# Design review: a minibinder against HlyU

The target is the transcriptional activator HlyU from Ruegeria.

Target sequence: MSLFSKLFGGGEKSELEPVSYRGFEIYPDLMPEGGKYRLLARIEKTIDGDRKAHTVIRADVFETRDQGESFSIAKAKQMIDEQGERIFD

Starting binder sequence: SNLSEEELVEIVMASMRDTYKELGMADKYYEFLEEAARKSKGEPQPSLFYYALKLIAKKGFAKPFLKIILKKLPEKDREQFKREFEAFLAQ

In silico complex, binder last:
């Protein structure tokens, strides 16, 4: 497998069970960065048969994935509350 | 290559951050990541990294990024990454 295929999503396995919220699925997949983990959540929903996705990223970093998971989920919920399905536009 | 996906992601993230830092643009790195995330809307994959690397190239930072990441990569992966990155830039 090429390095870029691996980087761009060659691994399709989600390491986490998603959190369901208002019909959206939230994946708190914090991004490793220099020995810490940057706040990141992937928000997905099937709309009219199409799988839609949006990535939330913030400036926050955490020492471990576990420390940041609740913050990633909370931030994703906040965006869903504010924008609903418009997050995919 | 024996690099795991997570190891590769960490090296790429660190290299993009260090590129911004060396250019005196450390305060703009978060905005760059946010822009890349916005451009990755729609399909789940390939998302953030494809757009982040396209933005690195668009902003003219490809050379400093490549210099930095080649130093962080295991020696045996450097030529492969360089070839793939150059092919990616040609798209």
């Amino acid at each position: 497998m090429s390095l870029f295929s691996k980087l761009f999503g060659g691994g399709e396995k989600s390491e986490l069970e998603p959190v369901s919220y208002r019909g959206f699925e939230i994946y708190p997949d914090l991004m490793p960065e220099g020995g810490k983990y940057r706040l990141l959540a992937r928000i997905e929903k099937t709309i009219d048969g199409d799988r839609k996705a949006h990535t939330v990223i913030r400036a926050d970093v955490f020492e471990t994935r576990d420390q940041g998971e609740s913050f990633s989920i909370a931030k994703a919920k906040q965006m869903i509350d504010e924008q609903g399905e418009r997050i995919f536009d | 290559s024996n690099l795991s996906e997570e190891e590769l992601v960490e090296i790429v993230m660190a290299s993009m951050r260090d590129t911004y830092k060396e250019l005196g643009m450390a305060d703009k790195y978060y905005e760059f990541l946010e822009e890349a995330a916005r451009k990755s809307k729609g399909e789940p994959q390939p998302s953030l990294f494809y757009y982040a690397l396209k933005l690195i190239a668009k902003k003219g930072f490809a050379k400093p990024f490549l210099k930095i990441i080649l130093k962080k990569l295991p020696e045996k992966d450097r030529e492969q990454f360089k070839r793939e990155f150059e092919a990616f830039l040609a798209q």

All structures and outcomes here are computed from models of the binding interface, not measured.

## Trial 1: S47V

Binder S47, in helix 3, only grazes target F8. Replacing it with valine tightens the predicted grip on the target, and S47V is carried forward.

V47 makes no lasting target contact, but binder Q45 gains hydrogen bonds to the backbone of target D29 and L30. Binder M13 loses its packing against target E33, as does binder F49 against target M31. The benefit is probably indirect, perhaps from a shift in how helix 3 sits.

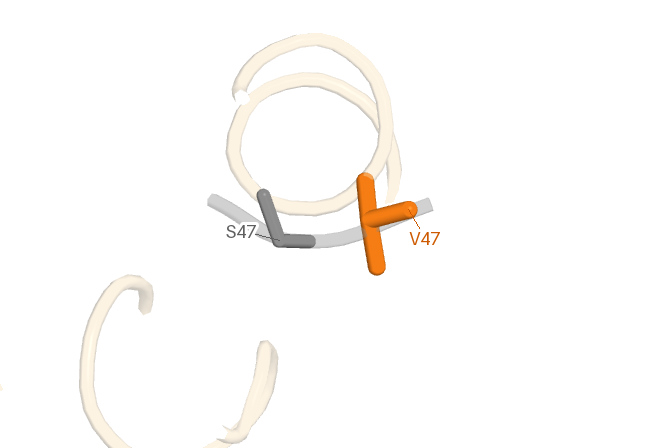
S47V, with the old side chain gray and the new one orange; target residues, blue in close-ups, are too distant to be drawn here. Throughout, dashed lines are the polar contacts of just the one model drawn; some don't hold up in repeat predictions, and the text doesn't count them.

## Trial 2: G42N

Binder G42 lies in a loop and hydrogen bonds through its backbone to target R42. In terms of predicted binding, G42N is a step backward from the best design so far, and it is dropped.

N42 bonds to the backbone of target A53 instead. Glycine may allow a loop shape that is harder to adopt with a side chain.

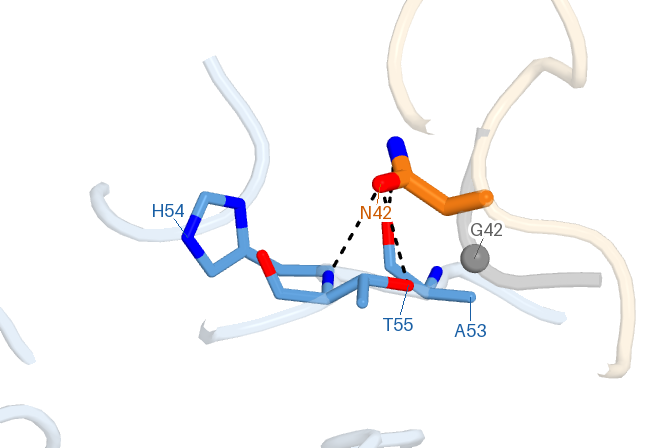
G42N beside target A53, H54 and T55.

## Trial 3: Q45Y

Binder Q45, in helix 3, hydrogen bonds to the backbone of target D29 and L30. The Q45Y variant shows poorer predicted binding, so glutamine stays.

Y45 gives up those bonds and rests against target L40. The bulky, rigid ring may fit this spot too poorly to make up for what glutamine provides.

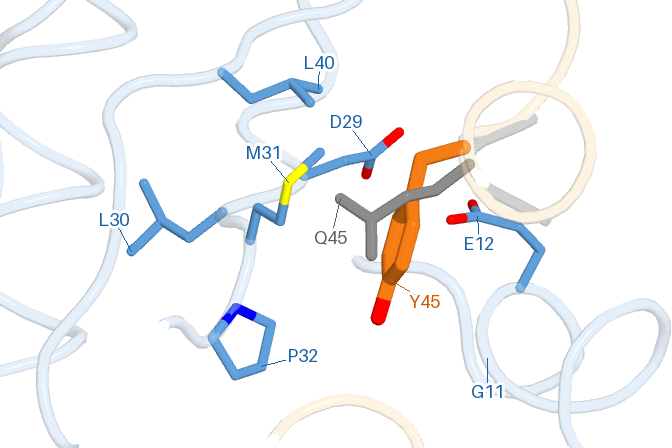
Q45Y with nearby target residues, including D29, L30 and L40.

## Trial 4: E43L/E84R

Binder loop residue E43 brushes target R42 and T55. Binder E84, in helix 5, lies against target S2, L3 and F4, hydrogen bonding to S2 and to the backbone of the other two. E43L/E84R is predicted to make a far looser binder than the best design so far, and is set aside.

The variant cannot be placed reliably on the target, so its contacts are unknown. Arginine cannot accept hydrogen bonds as glutamate does, which makes E84R a plausible cause, though E43L may contribute.

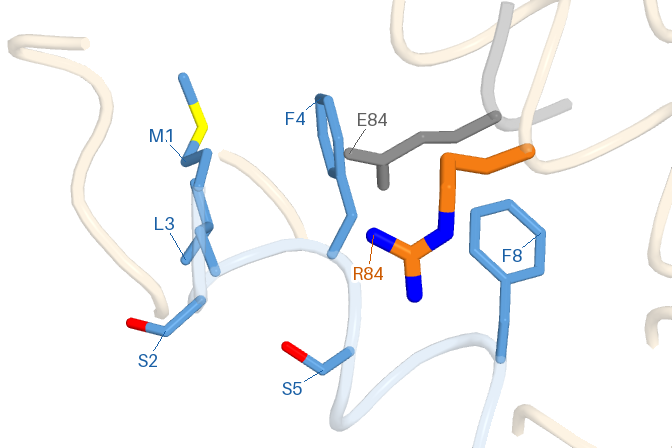
E84R with target residues including S2, L3 and F4.

## Trial 5: V9S/E43R

Binder V9, in helix 1, packs against target P32, while binder E43 sits at the fringe of target R42 and T55. With V9S/E43R, the modelled binder appears to hold the target less tightly, and neither replacement is kept.

S9 only skims target L7, and R43 only skims target R42, although binder Q45 gains contact with target M31. Lost nonpolar packing on the proline could explain the result, as could a new positive charge near a target arginine.

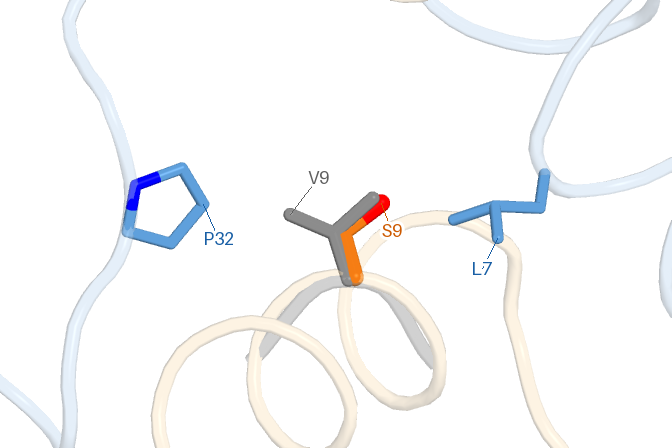
V9S near target L7 and P32.

## Trial 6: L8Q/G42Y

Binder L8, in helix 1, nestles among target L3, K6 and L7, and binder G42 makes its backbone bond to target R42. Predicted affinity with L8Q/G42Y: much worse. The pair is dropped.

No dependable bound structure emerges. Glutamine puts a polar group into a largely hydrophobic contact, and tyrosine removes a glycine that is already preferred to asparagine, so both may do harm.

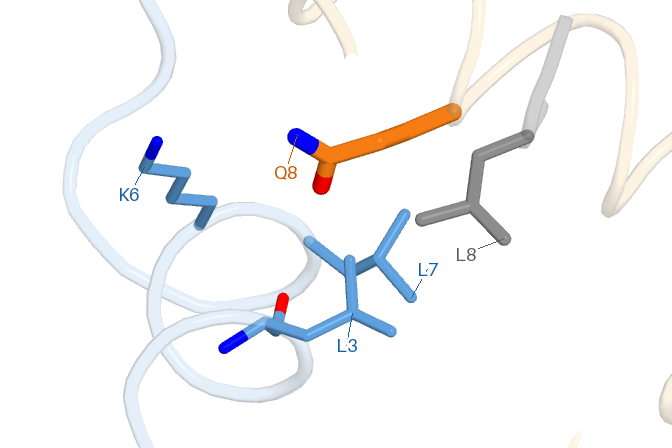
L8Q among target L3, K6 and L7.

## Trial 7: P46V/E84N

Binder P46, in helix 3, touches target F8, and binder E84 hydrogen bonds to target S2, L3 and F4. The P46V/E84N replacements greatly loosen the predicted grip and are not kept.

The model settles on no convincing complex. Asparagine is shorter than glutamate and uncharged, so it may miss those bonds, while losing proline may reshape the start of helix 3. The two effects cannot be separated.

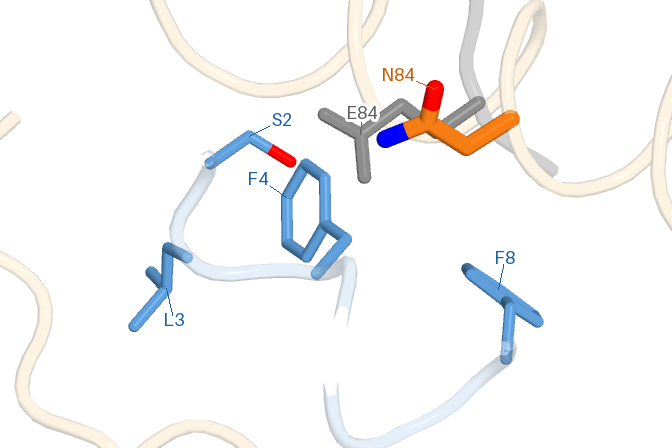
E84N with target S2, L3, F4 and F8.

## Trial 8: E6R/L53G

Binder E6, in helix 1, forms a salt bridge with target R65, and binder L53, in helix 3, packs against target F4 and F8. For predicted binding, E6R/L53G is a large step backward, leaving the best design so far unchanged.

The binder's placement is too uncertain to yield contacts. R6 could repel target R65, and G53 both removes hydrophobic bulk and may destabilize its helix. Either or both could be responsible.

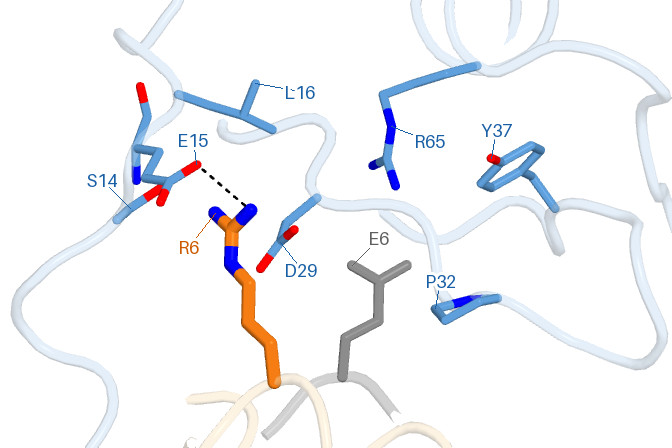
E6R with target residues including P32, Y37 and R65.

## Trial 9: Q45I

Isoleucine replaces binder Q45, the hydrogen-bond partner of the target backbone at D29 and L30. The Q45I variant shows essentially unchanged predicted binding and is not adopted.

I45 packs against target D29 and L40 without those bonds. They therefore seem dispensable when a compact side chain supplies suitable packing, which the larger tyrosine apparently does not.

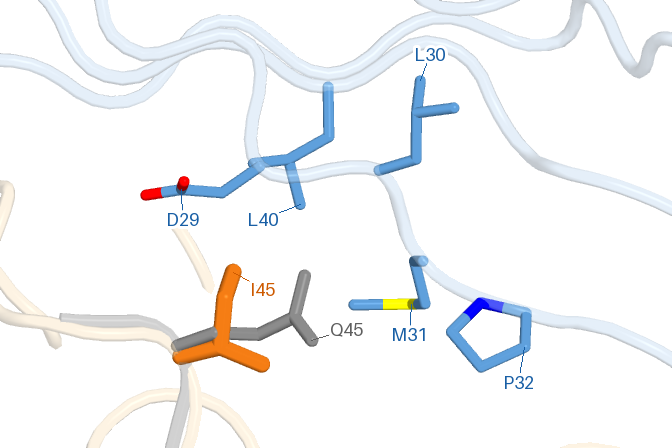
Q45I beside target D29, L30, M31, P32 and L40.

## Trial 10: Q45E

Binder Q45, still bonded to the backbone of target D29 and L30, now becomes glutamate. Q45E is expected to make a far looser binder than the best design so far, and glutamine is retained.

No trustworthy binding arrangement is found. Since isoleucine is tolerated, lost hydrogen bonds alone are an unlikely explanation. More probably, a negative charge is unwelcome beside target D29 and the nearby backbone carbonyls.

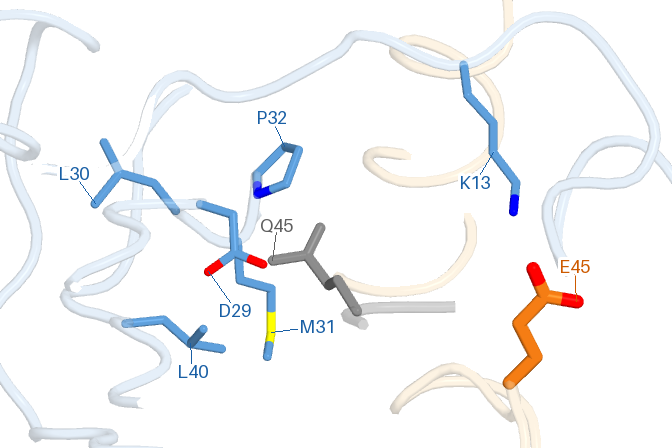
Q45E laid onto the earlier design's pose, with target residues including D29, L30 and L40.

## Trial 11: E6D

Aspartate shortens binder E6, the salt-bridge partner of target R65, while preserving its charge. With E6D, the modelled binder appears to bind about as tightly, and E6 stays.

D6 has no persistent target contact. The salt bridge thus seems to add little in this design, as is common for ion pairs exposed to water.

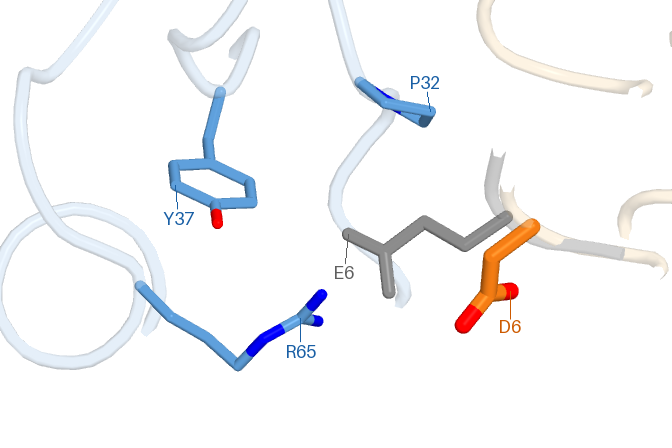
E6D near target P32, Y37 and R65.

## Trial 12: E84W/F88V

In binder helix 5, E84 bonds to target S2, L3 and F4, and F88 packs against target F4 and F8. Predicted affinity with E84W/F88V: worse. Neither replacement is carried forward.

W84 lies against target F4 and F8 but lacks glutamate's hydrogen bonds, and V88 makes no stable contact. Binder D77 and Q80 pick up contacts around target S2 and L3, while binder E5, V12 and L53 lose theirs with target K6, L7 and F4, respectively. Tryptophan may partly stand in for the missing phenylalanine without restoring the overall fit.

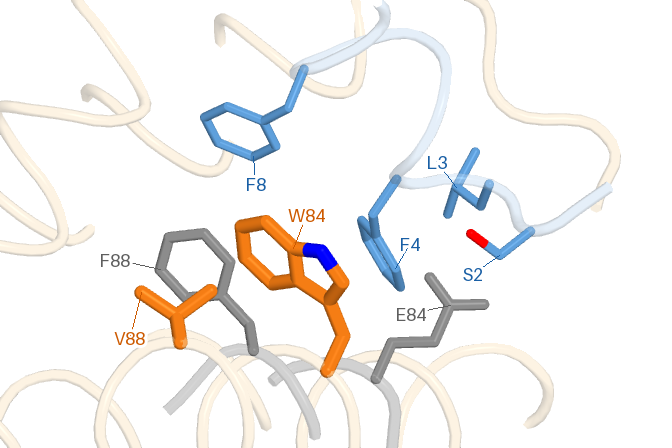
E84W/F88V with target S2, L3, F4 and F8.

## Trial 13: E34R/P46L

Binder E34, in helix 2, rests against target I57, and binder P46 against target F8. Altering the binder by E34R/P46L sharply loosens its predicted grip, and the pair is discarded.

The complex is too uncertain for contacts to explain this. Both trials that replace P46 fare very poorly, suggesting that the proline matters, but neither isolates it. R34 might also be repelled by target R58.

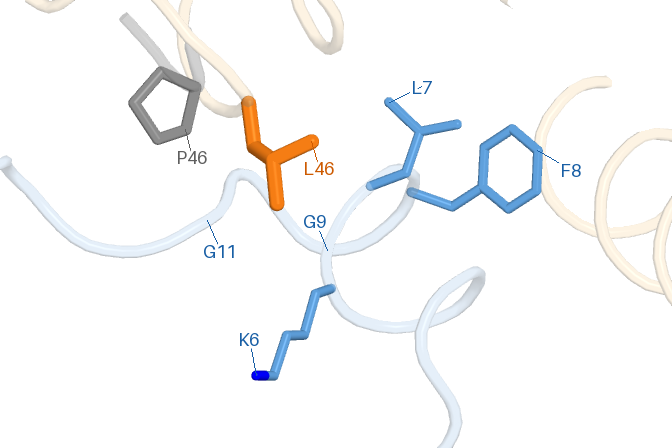
P46L with target residues including L7, F8 and G11.

## Trial 14: E5R/Y30E

Binder E5, in helix 1, touches target K6. Binder Y30, in helix 2, hydrogen bonds to the backbone of target I57 and packs against target R58 and A59. In predicted binding, E5R/Y30E improves on the best design so far, and both replacements are carried forward.

R5 keeps its packing and adds hydrogen bonds to the backbone of target K6 and L7. E30 loses the bond to I57 but stays against R58 and A59. Binder E10 and M13 gain contact with target E33, and binder Q45 with target M31. Arginine suits free carbonyls near a helix end, and glutamate may complement target R58, so either could supply the gain.

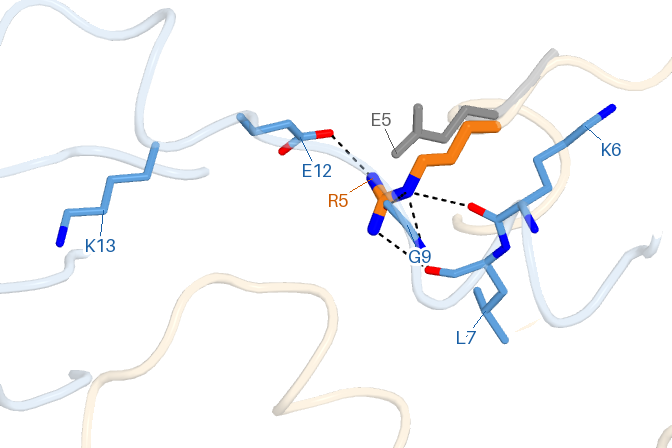
E5R with target residues including K6, L7 and G9.

## Trial 15: E10G

Binder E10, in helix 1, lies against target P32, E33 and G34 and hydrogen bonds to the backbone of target G35. The E10G variant shows much better predicted binding and becomes the best design so far.

G10 trades those contacts for a backbone-to-backbone hydrogen bond with target G34. The bond from binder G42 to target R42 returns, while binder F49 loses contact with target L7. Removing the side chain probably lets the target loop approach helix 1 closely, and may also relieve repulsion from target E33.

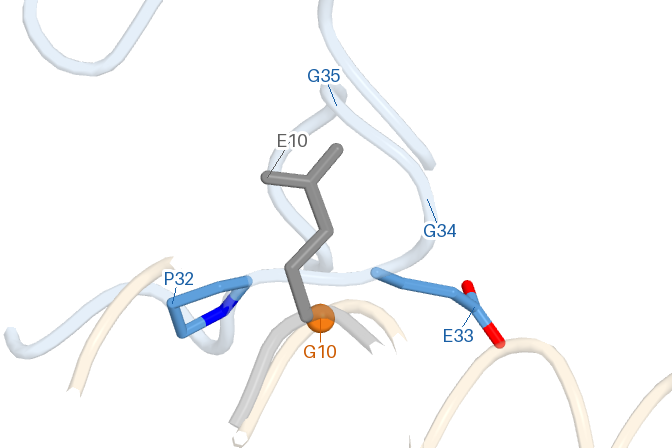
E10G beside target P32, E33, G34 and G35.

## Trial 16: E6D/Q80E

Binder E6 now touches target P32 and Y37, hydrogen bonds to Y37 and pairs with target R65. Binder Q80, in helix 5, touches target L3. E6D/Q80E is predicted to make the binder neither appreciably tighter nor looser, and is not adopted.

D6 retains P32 and the salt bridge but loses Y37. E80 adds a bond to the backbone of target L3, while binder E84 loses its own bond there and its packing against target S2. Binder P46 gains contact with target G10. These exchanges may roughly cancel.

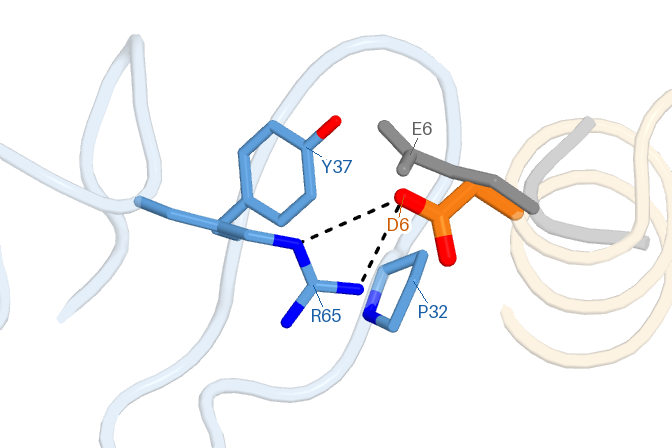
E6D with target P32, Y37 and R65.

## Trial 17: A14E/F49I

Binder A14, in helix 1, scarcely reaches target E33 and G34, and binder F49, in helix 3, packs against target F8 and M31. With A14E/F49I, the modelled binder appears to bind more tightly, and both replacements are kept.

E14 rests against target G34, and I49 exchanges target F8 for L7 while keeping M31. Binder V9 also reaches target L7, and binder R17 forms a salt bridge with target E33. Better packing around L7 or closer engagement near E33 could account for the gain, so neither replacement takes sole credit.

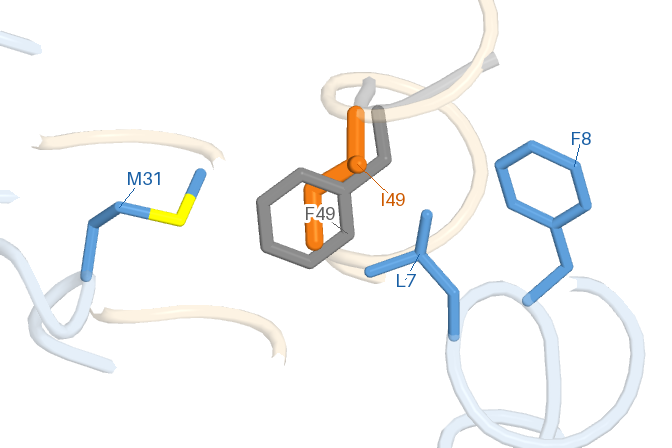
F49I among target L7, F8 and M31.

## Trial 18: P44K

Binder loop residue P44 makes only glancing contact with target G11 and R42. Predicted affinity with P44K: about the same. Proline stays.

K44 hardly meets target R42, and the backbone bond from binder G42 to that arginine disappears. Position 44 seems peripheral, and the preference for G42 may owe more to loop shape than to that bond.

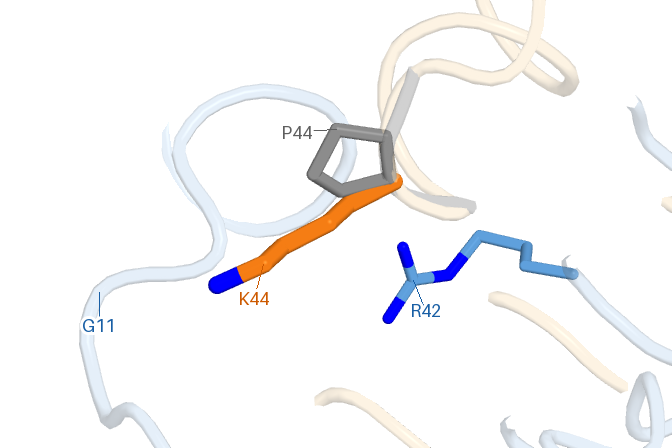
P44K near target G11 and R42.

## The final design and what the target wants

The best design overall comes from trial 17 and carries E5R/E10G/A14E/Y30E/S47V/F49I. It is predicted to bind far better than the starting design, with a confidently modelled interface.

Final binder sequence: SNLSREELVGIVMESMRDTYKELGMADKYEEFLEEAARKSKGEPQPVLIYYALKLIAKKGFAKPFLKIILKKLPEKDREQFKREFEAFLAQ

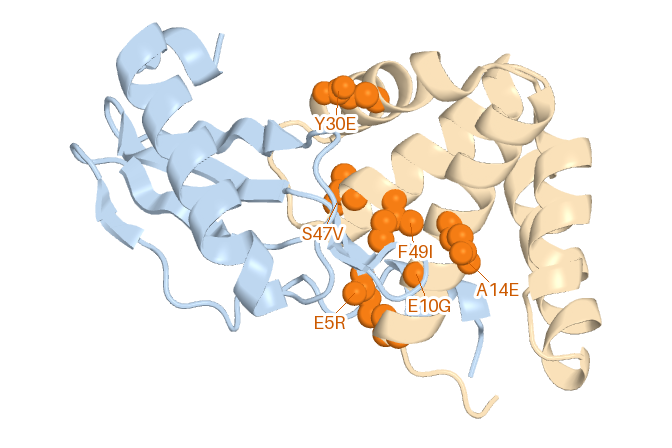
The whole final complex, with the target pale blue, the binder pale orange and the side chains that differ from the start as orange spheres.

The predictions favor a hydrophobic surface around target L3, F4, L7 and F8, supplied by binder L8, V9, V12, P46, I49, Y50, L53, F81, F85 and F88. Binder M13, L48 and I49 cover target M31, while binder L33 and A37 meet target I57 and T55. Many of these positions are supported by modelled contacts alone.

Around that surface, the predictions favor hydrogen bonds to the target backbone: a long donor such as binder R5 for target K6, L7 and G9, an acceptor such as binder E84 for target L3 and F4, and glycine at binder position 10 for target G34, the clearest single gain. Binder position 45 suits a neutral, medium-sized side chain, either glutamine or isoleucine. Glycine is preferred at 42, and valine over serine at 47. Binder E6, R17 and E34 pair with target R65, E33 and R58, respectively, though aspartate serves about as well at 6.

The predictions argue directly against glutamate or tyrosine at binder position 45 and asparagine at 42. With less certainty, because the replacements come in pairs, they also disfavor polar residues at 8 and 9, smaller residues at 53 and 88, replacing P46 or E84, and placing arginine at 6, 34 or 43, close to the target's own arginines.